# Changing an antibody Fv against an NFACT RNA-binding domain-containing protein

The target is an NFACT RNA-binding domain-containing protein from a viral metagenome: MKTLYIDNYTYRIGANAKENDQLIESSDKLDTWFHLDDLPSCHGIINCPIDKLSKQIIYLCAINIKKNSKFKKICNVKVVYTQIENIKKTDKLGEVQLLKKCKTILV

The starting Fv, numbered sequentially along each chain: VH: QVHLQQSGAELLRPGTSVKMSCKASGYNIRSYLIGWTKQRPGHGLEWIGDIAAGYGVANYNEKFKGKATLTADKSSSTAYMQFSSLTSEDSAIYYCAREIDYYGGDGVDNYWGQGTSVTVSS VL: DIILTQDELSNPVTSGESVSISCRSSKSVVDDFGNNLLNWFLQRPGQSPQLLIYLGSYRNSGVSDRFSGSGSGTDFTLEISRVKAEDVGVYYCQQDLLDPYTFGGGTKLEIK

Predicted starting complex, target first:
Amino acid sequence: MKTLYIDNYTYRIGANAKENDQLIESSDKLDTWFHLDDLPSCHGIINCPIDKLSKQIIYLCAINIKKNSKFKKICNVKVVYTQIENIKKTDKLGEVQLLKKCKTILV
Amino acid sequence: QVHLQQSGAELLRPGTSVKMSCKASGYNIRSYLIGWTKQRPGHGLEWIGDIAAGYGVANYNEKFKGKATLTADKSSSTAYMQFSSLTSEDSAIYYCAREIDYYGGDGVDNYWGQGTSVTVSS
Amino acid sequence: DIILTQDELSNPVTSGESVSISCRSSKSVVDDFGNNLLNWFLQRPGQSPQLLIYLGSYRNSGVSDRFSGSGSGTDFTLEISRVKAEDVGVYYCQQDLLDPYTFGGGTKLEIK
């Protein structure tokens, strides 16, 4: 589990499927979740509602997901982000289903 | 089920090139890295490089830069490796594999093709 | 490049015995999360490599609990309990922390 402090917020990143599940279970429904779009990745969760995040904080959260992946050397990787209330865990450890269309950023 | 099917054995002359294929089924090729590995008798396993098929971006072991070219065709779910300027040292079995990803779901599993035997004879 | 060194087994193993296979890395294979990016493969005769252990100690899906991985940093061990005829082959450790990814030289397991 990696922890970053951004402004008054805590950004946590799971290192594997087990940590990703634990991270989701321990998070508030209004916290903002980050993941690579349609690629295997760490899950990042910042304890801040999506509407309160600046573009700069969103970029920081997204780039740290890419940096901790096997896709870190690729330009313009798509990262999806949404509030925890909009994701649902599946039967597979560390896997989630998106309940609605989510915002994206290229990093 | 996830399966990687490699192209058949090749018998080639020195100085020529070869392009071998790795057809993926049972998953979306754009979502994972495909790695390529060389195995010569008595020399173990040597990583050549990998390709992010969704982005068309390859990453190479420096030893194989200029020798190997990795490409992918998302529409046919096929990754390719081309070797140029063949020598007897290139005689080996070449494997493609979906590289290990350590994240949720079934992405931890690692799948290998059956291998392509390349023989370069003088 | 990270060099992985595997020792040879000195003798064929008796069926039912336990065996330990070592892998030593020239550099630490620990990532920023504290994970050991060290994997173990078995290649049976005439077959492709098969993943047994990932992240130093986690068994891959469908792998017998007779296989266990241990160690950290630079020193790793694969342990095989109650060795069976189906365990015959070459065992490779592999690191995927730093490019180029590298394999150990392999450790051949034979049963007498």

All structures and outcomes here are computed, and none has been checked by experiment.

1. What does VH Y55F + VL F33L do to the starting design? VH Y55 lies against target L39, I74 and V77, and VL F33 against target K2, I13, A15 and N68. The pair is predicted to be helpful and becomes the baseline. Both new residues keep those partners, VH F55 adds target F71, and VL N35 gains a hydrogen bond to the target A15 backbone. The VL D32 salt bridge to target K2 and some VH packing disappear. Shedding a hydroxyl may suit the hydrophobic patch, and leucine may let the light-chain loop settle closer, but neither change is tested alone.

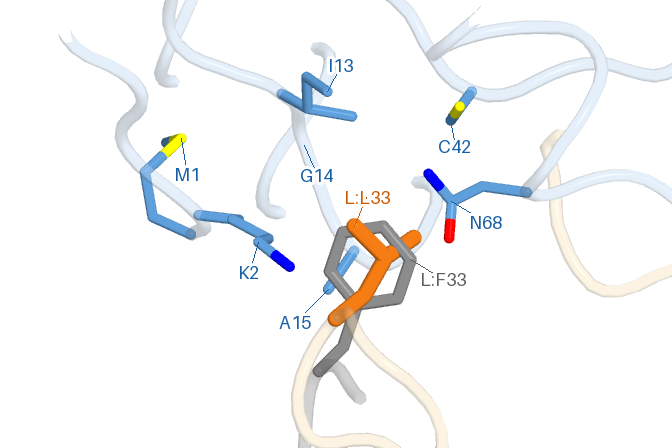
VL F33L near target K2, I13, A15 and N68, with the old side chain gray, the new one orange and target residues blue. Dashes in these pictures mark polar contacts in a single prediction; only those that persist from model to model count as bonds in the text.

2. How does VH R30P + L33A fare? VH R30 grazes target L39, while VH L33 rests on target F71. The predicted effect is negative, so the baseline stands. Proline still grazes L39, but alanine has no lasting contact. Lost hydrophobic packing is a plausible cause, though proline could also constrain CDR-H1.

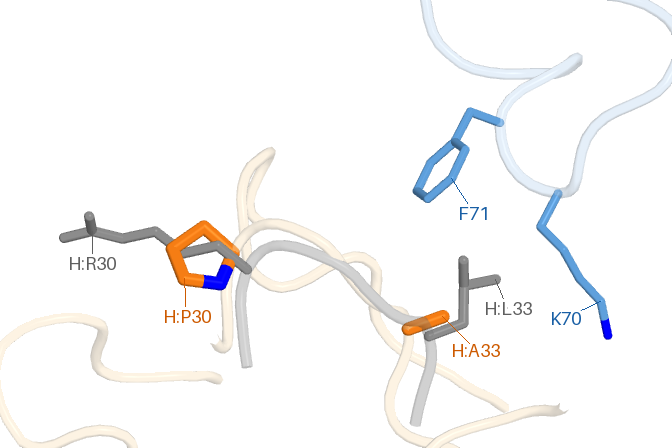
VH R30P + L33A, shown with target K70 and F71.

3. What about VH R30H + VL L33I? VH R30 is marginal to the interface, whereas VL L33 meets target K2, I13, A15 and N68. This mutant is predicted to be harmful and is dropped. Histidine stays marginal and isoleucine loses I13, although VH D106 gains packing on target K92 and VL Y58 a hydrogen bond to target N16. Branching near the backbone may fit this site poorly, but the loss of arginine could also contribute.

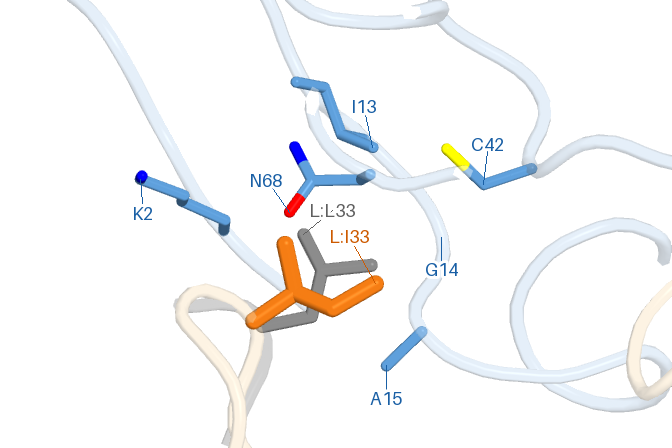
VL L33I among target K2, I13, A15 and N68.

4. Does VH S31K + I100R make a difference? VH S31 brushes target D38, L39, P40 and F71, and the VH I100 backbone hydrogen-bonds to target K70. The predicted effect is neutral, and neither change is kept. The new lysine packs on D38 and forms a salt bridge with it, while the arginine loses the bond to K70. A gain and a loss may cancel, with arginine perhaps unwelcome beside a positive target residue.

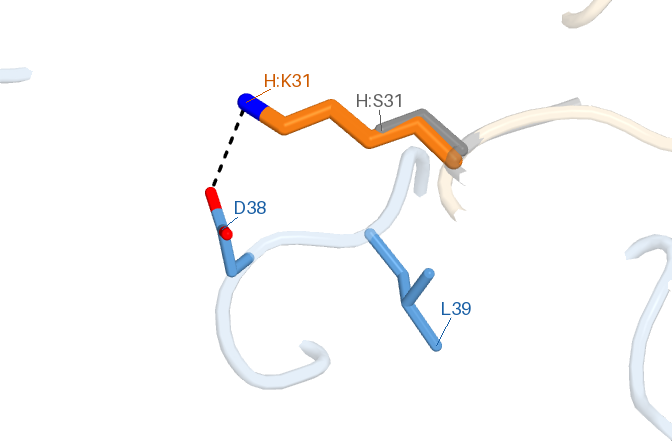
VH S31K beside target D38 and L39.

5. What happens with VH S31K + G104E? Serine has the same faint contacts, and VH G104, in CDR-H3, skims target A17, L93 and G94. Here the predicted effect is positive, and both changes enter the baseline. VH K31 again pairs with target D38, glutamate only skims target A17, L93 and E95, and VL L33 adds target C42. The charge pair is an appealing explanation, but it also formed in mutant 4, so it cannot take sole credit.

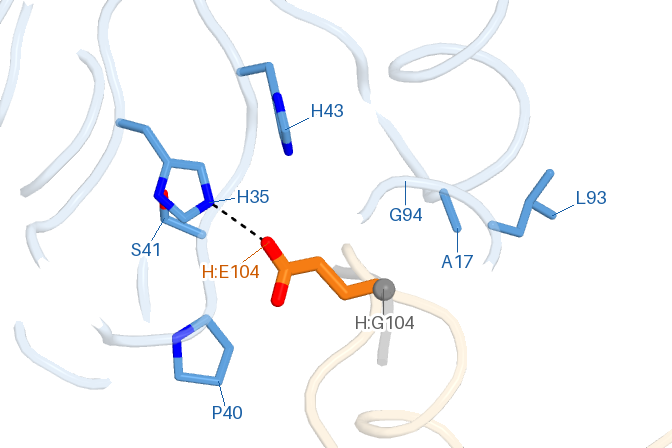
VH G104E with target A17, H35, H43, L93 and G94.

6. How does VH Y103F compare with this baseline? The tyrosine packs on target S41 and C42 and hydrogen-bonds to the target N68 backbone. Removing its hydroxyl is predicted to be harmless, but brings no gain and is not adopted. Phenylalanine keeps the packing and loses the N68 bond, while its backbone bonds to target N20. The ring probably matters more than the hydroxyl.

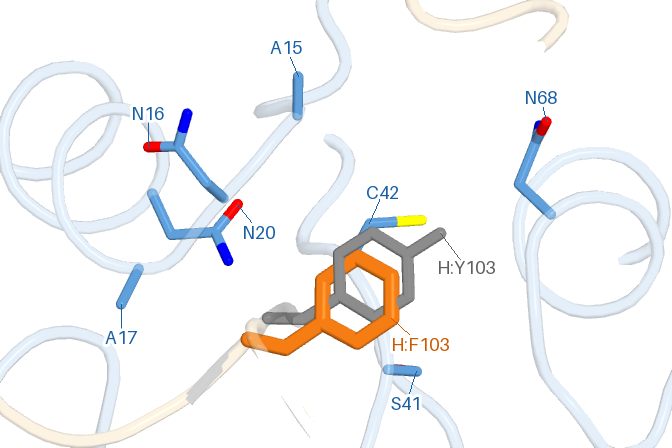
VH Y103F near target N20, S41, C42 and N68.

7. What follows from VH L33F, where leucine touches target F71? The prediction is essentially unchanged, and leucine stays. The ring reaches both target K70 and F71, and VH K31 gains packing on target D38. The site seems to accept a larger hydrophobic group without rewarding it.

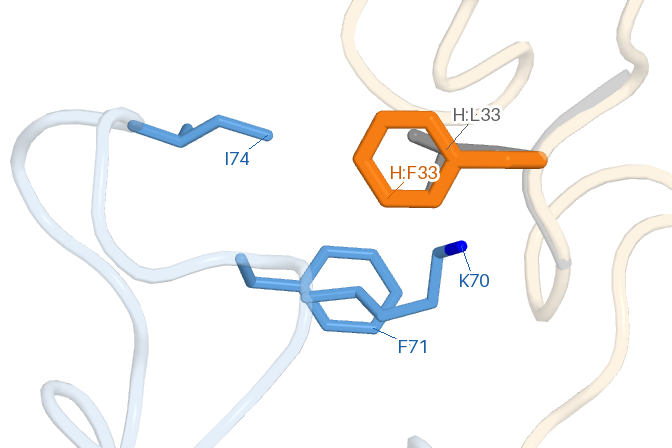
VH L33F beside target K70, F71 and I74.

8. VL Y58, in CDR-L2, has only a glancing contact with target N16, so what does VL Y58S do? It is predicted to be harmless, leaving the baseline as it is. Serine makes no persistent contact, while VH Y103 picks up target P40. The VL tyrosine apparently contributes little.

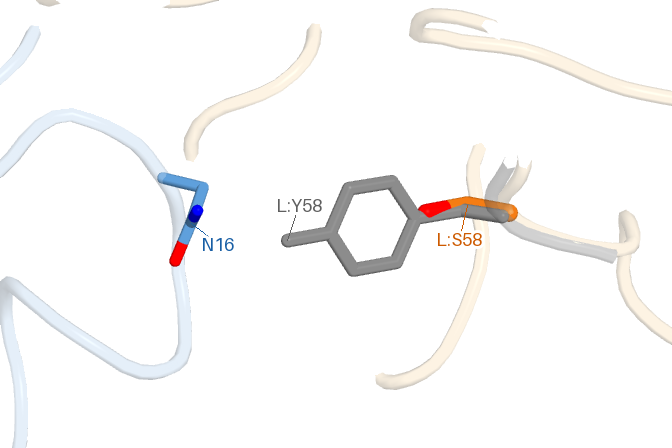
VL Y58S near target N16.

9. What is the effect of VL L97D + L98E in CDR-L3? VL L97 just reaches target K72, and VL L98 has no regular partner. The predicted effect is neutral, and the pair is set aside. Aspartate only grazes K72 and glutamate finds no partner, so the acids are probably too remote to form useful salt bridges.

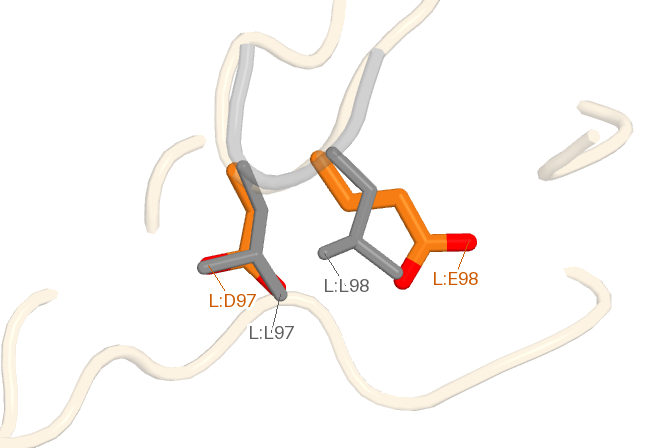
VL L97D + L98E, with no target residue near enough to draw.

10. How does VH Y103F + VL L37M turn out? VH Y103 contacts target S41, C42 and N68, while VL L37 makes no sustained contact. The combination is predicted to be harmless and does not replace the baseline. Phenylalanine again keeps S41 and C42 without the N68 bond, methionine stays clear of the target, and VH K31 gains packing on target D38. This supports the idea that the hydroxyl is dispensable.

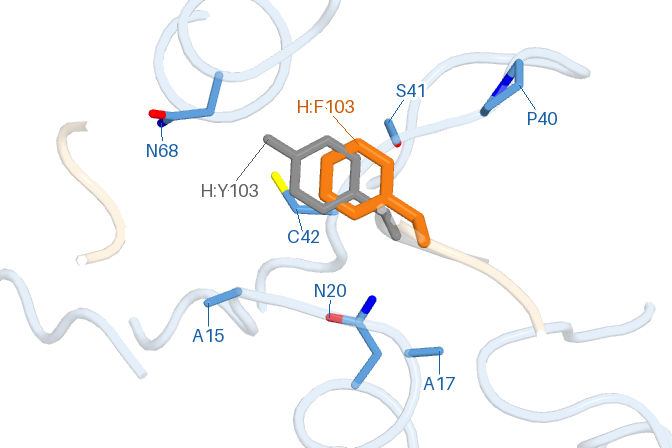
VH Y103F with target P40, S41, C42 and N68.

11. What comes of VH R30T + N110A? In this baseline VH R30 forms a salt bridge with target D38, and VH N110 has no stable partner on the target. The prediction hardly moves, and both original residues remain. Threonine gives up the bridge and merely brushes target L39, while alanine makes no contact. VH K31 may already satisfy D38, making the arginine redundant.

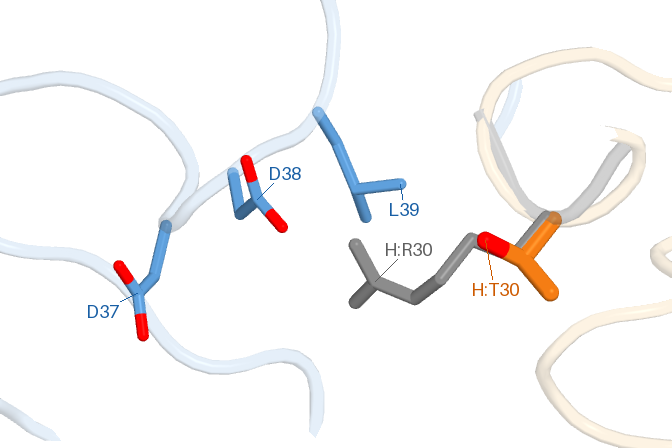
VH R30T near target D37, D38 and L39.

12. What does VL D32E do, where aspartate lightly touches target K2 and N68? Its predicted effect is neutral, so it is not carried forward. The longer glutamate forms salt bridges with target K2 and K67. Flexible surface charges often gain little by pairing because they must give up water, which may apply here.

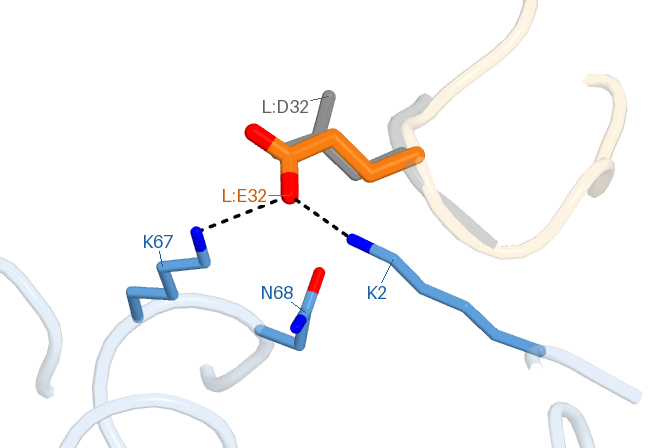
VL D32E with target K2, K67 and N68.

13. How does VL L97S fare, given leucine's slight contact with target K72? It is predicted to be harmless, and the baseline holds. Serine loses even that contact. Together with mutant 9, this suggests that the position matters little.

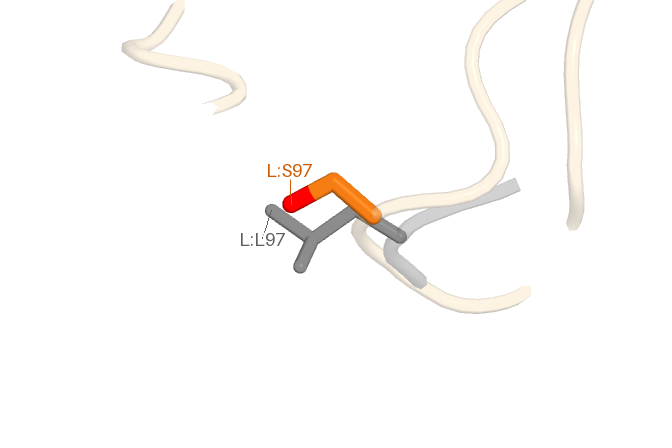
VL L97S, with no target residue within drawing range.

14. What does VH G54K do in CDR-H2, where glycine has no consistent target contact? This change is predicted to be helpful and is kept. Lysine packs on target L39, VH K31 adds packing and a hydrogen bond to the backbone of target D38, and VH E104 gains target P40. Meanwhile VH L33 loses target F71 and VH F55 loses target V77. The lysine's hydrocarbon stem probably helps by covering L39. Its charge may suit the nearby acidic residues, though it forms no salt bridge.

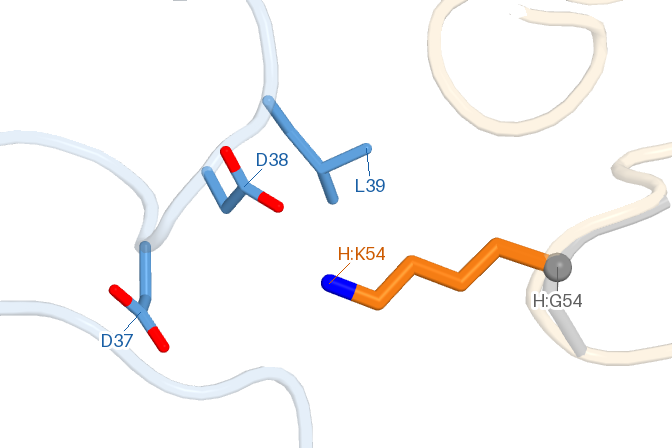
VH G54K beside target D37, D38 and L39.

The best design is mutant 14, carrying VH S31K + G54K + Y55F + G104E and VL F33L. It has a confidently modelled interface and is predicted to be far better than the start: VH: QVHLQQSGAELLRPGTSVKMSCKASGYNIRKYLIGWTKQRPGHGLEWIGDIAAKFGVANYNEKFKGKATLTADKSSSTAYMQFSSLTSEDSAIYYCAREIDYYEGDGVDNYWGQGTSVTVSS VL: DIILTQDELSNPVTSGESVSISCRSSKSVVDDLGNNLLNWFLQRPGQSPQLLIYLGSYRNSGVSDRFSGSGSGTDFTLEISRVKAEDVGVYYCQQDLLDPYTFGGGTKLEIK

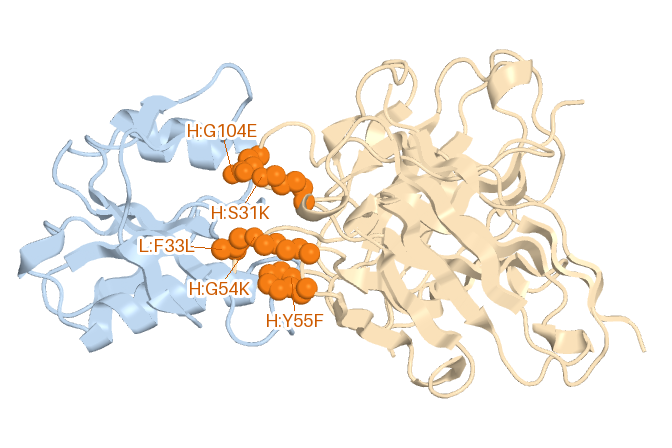
The final complex, with the target pale blue, the binder pale orange and side chains that differ from the start as orange spheres.

For this target, the predictions favor covering its hydrophobic L39, F71 and I74 with VH F55, flanked by a long side chain at VH 54 and leucine or phenylalanine at VH 33. They also favor leucine at VL 33, against target I13, A15 and C42, and a positive side chain at VH 31, facing target D38, although these were only tried alongside other changes.

In CDR-H3, either tyrosine or phenylalanine serves at VH 103, over target S41 and C42. VH E104 hydrogen-bonds to target H35 and H43 in the final model, despite lying near the like-charged target E95. The acids VH D106, VL D96 and VL D99 pair with target K92, K70 and K73 respectively, though their importance is untested.

The predictions argue against VH R30P + L33A and VH R30H + VL L33I, each of which costs hydrophobic packing. They offer no reward for lengthening the acid at VL 32 or for the peripheral changes tried at VL 58, 97 and 98.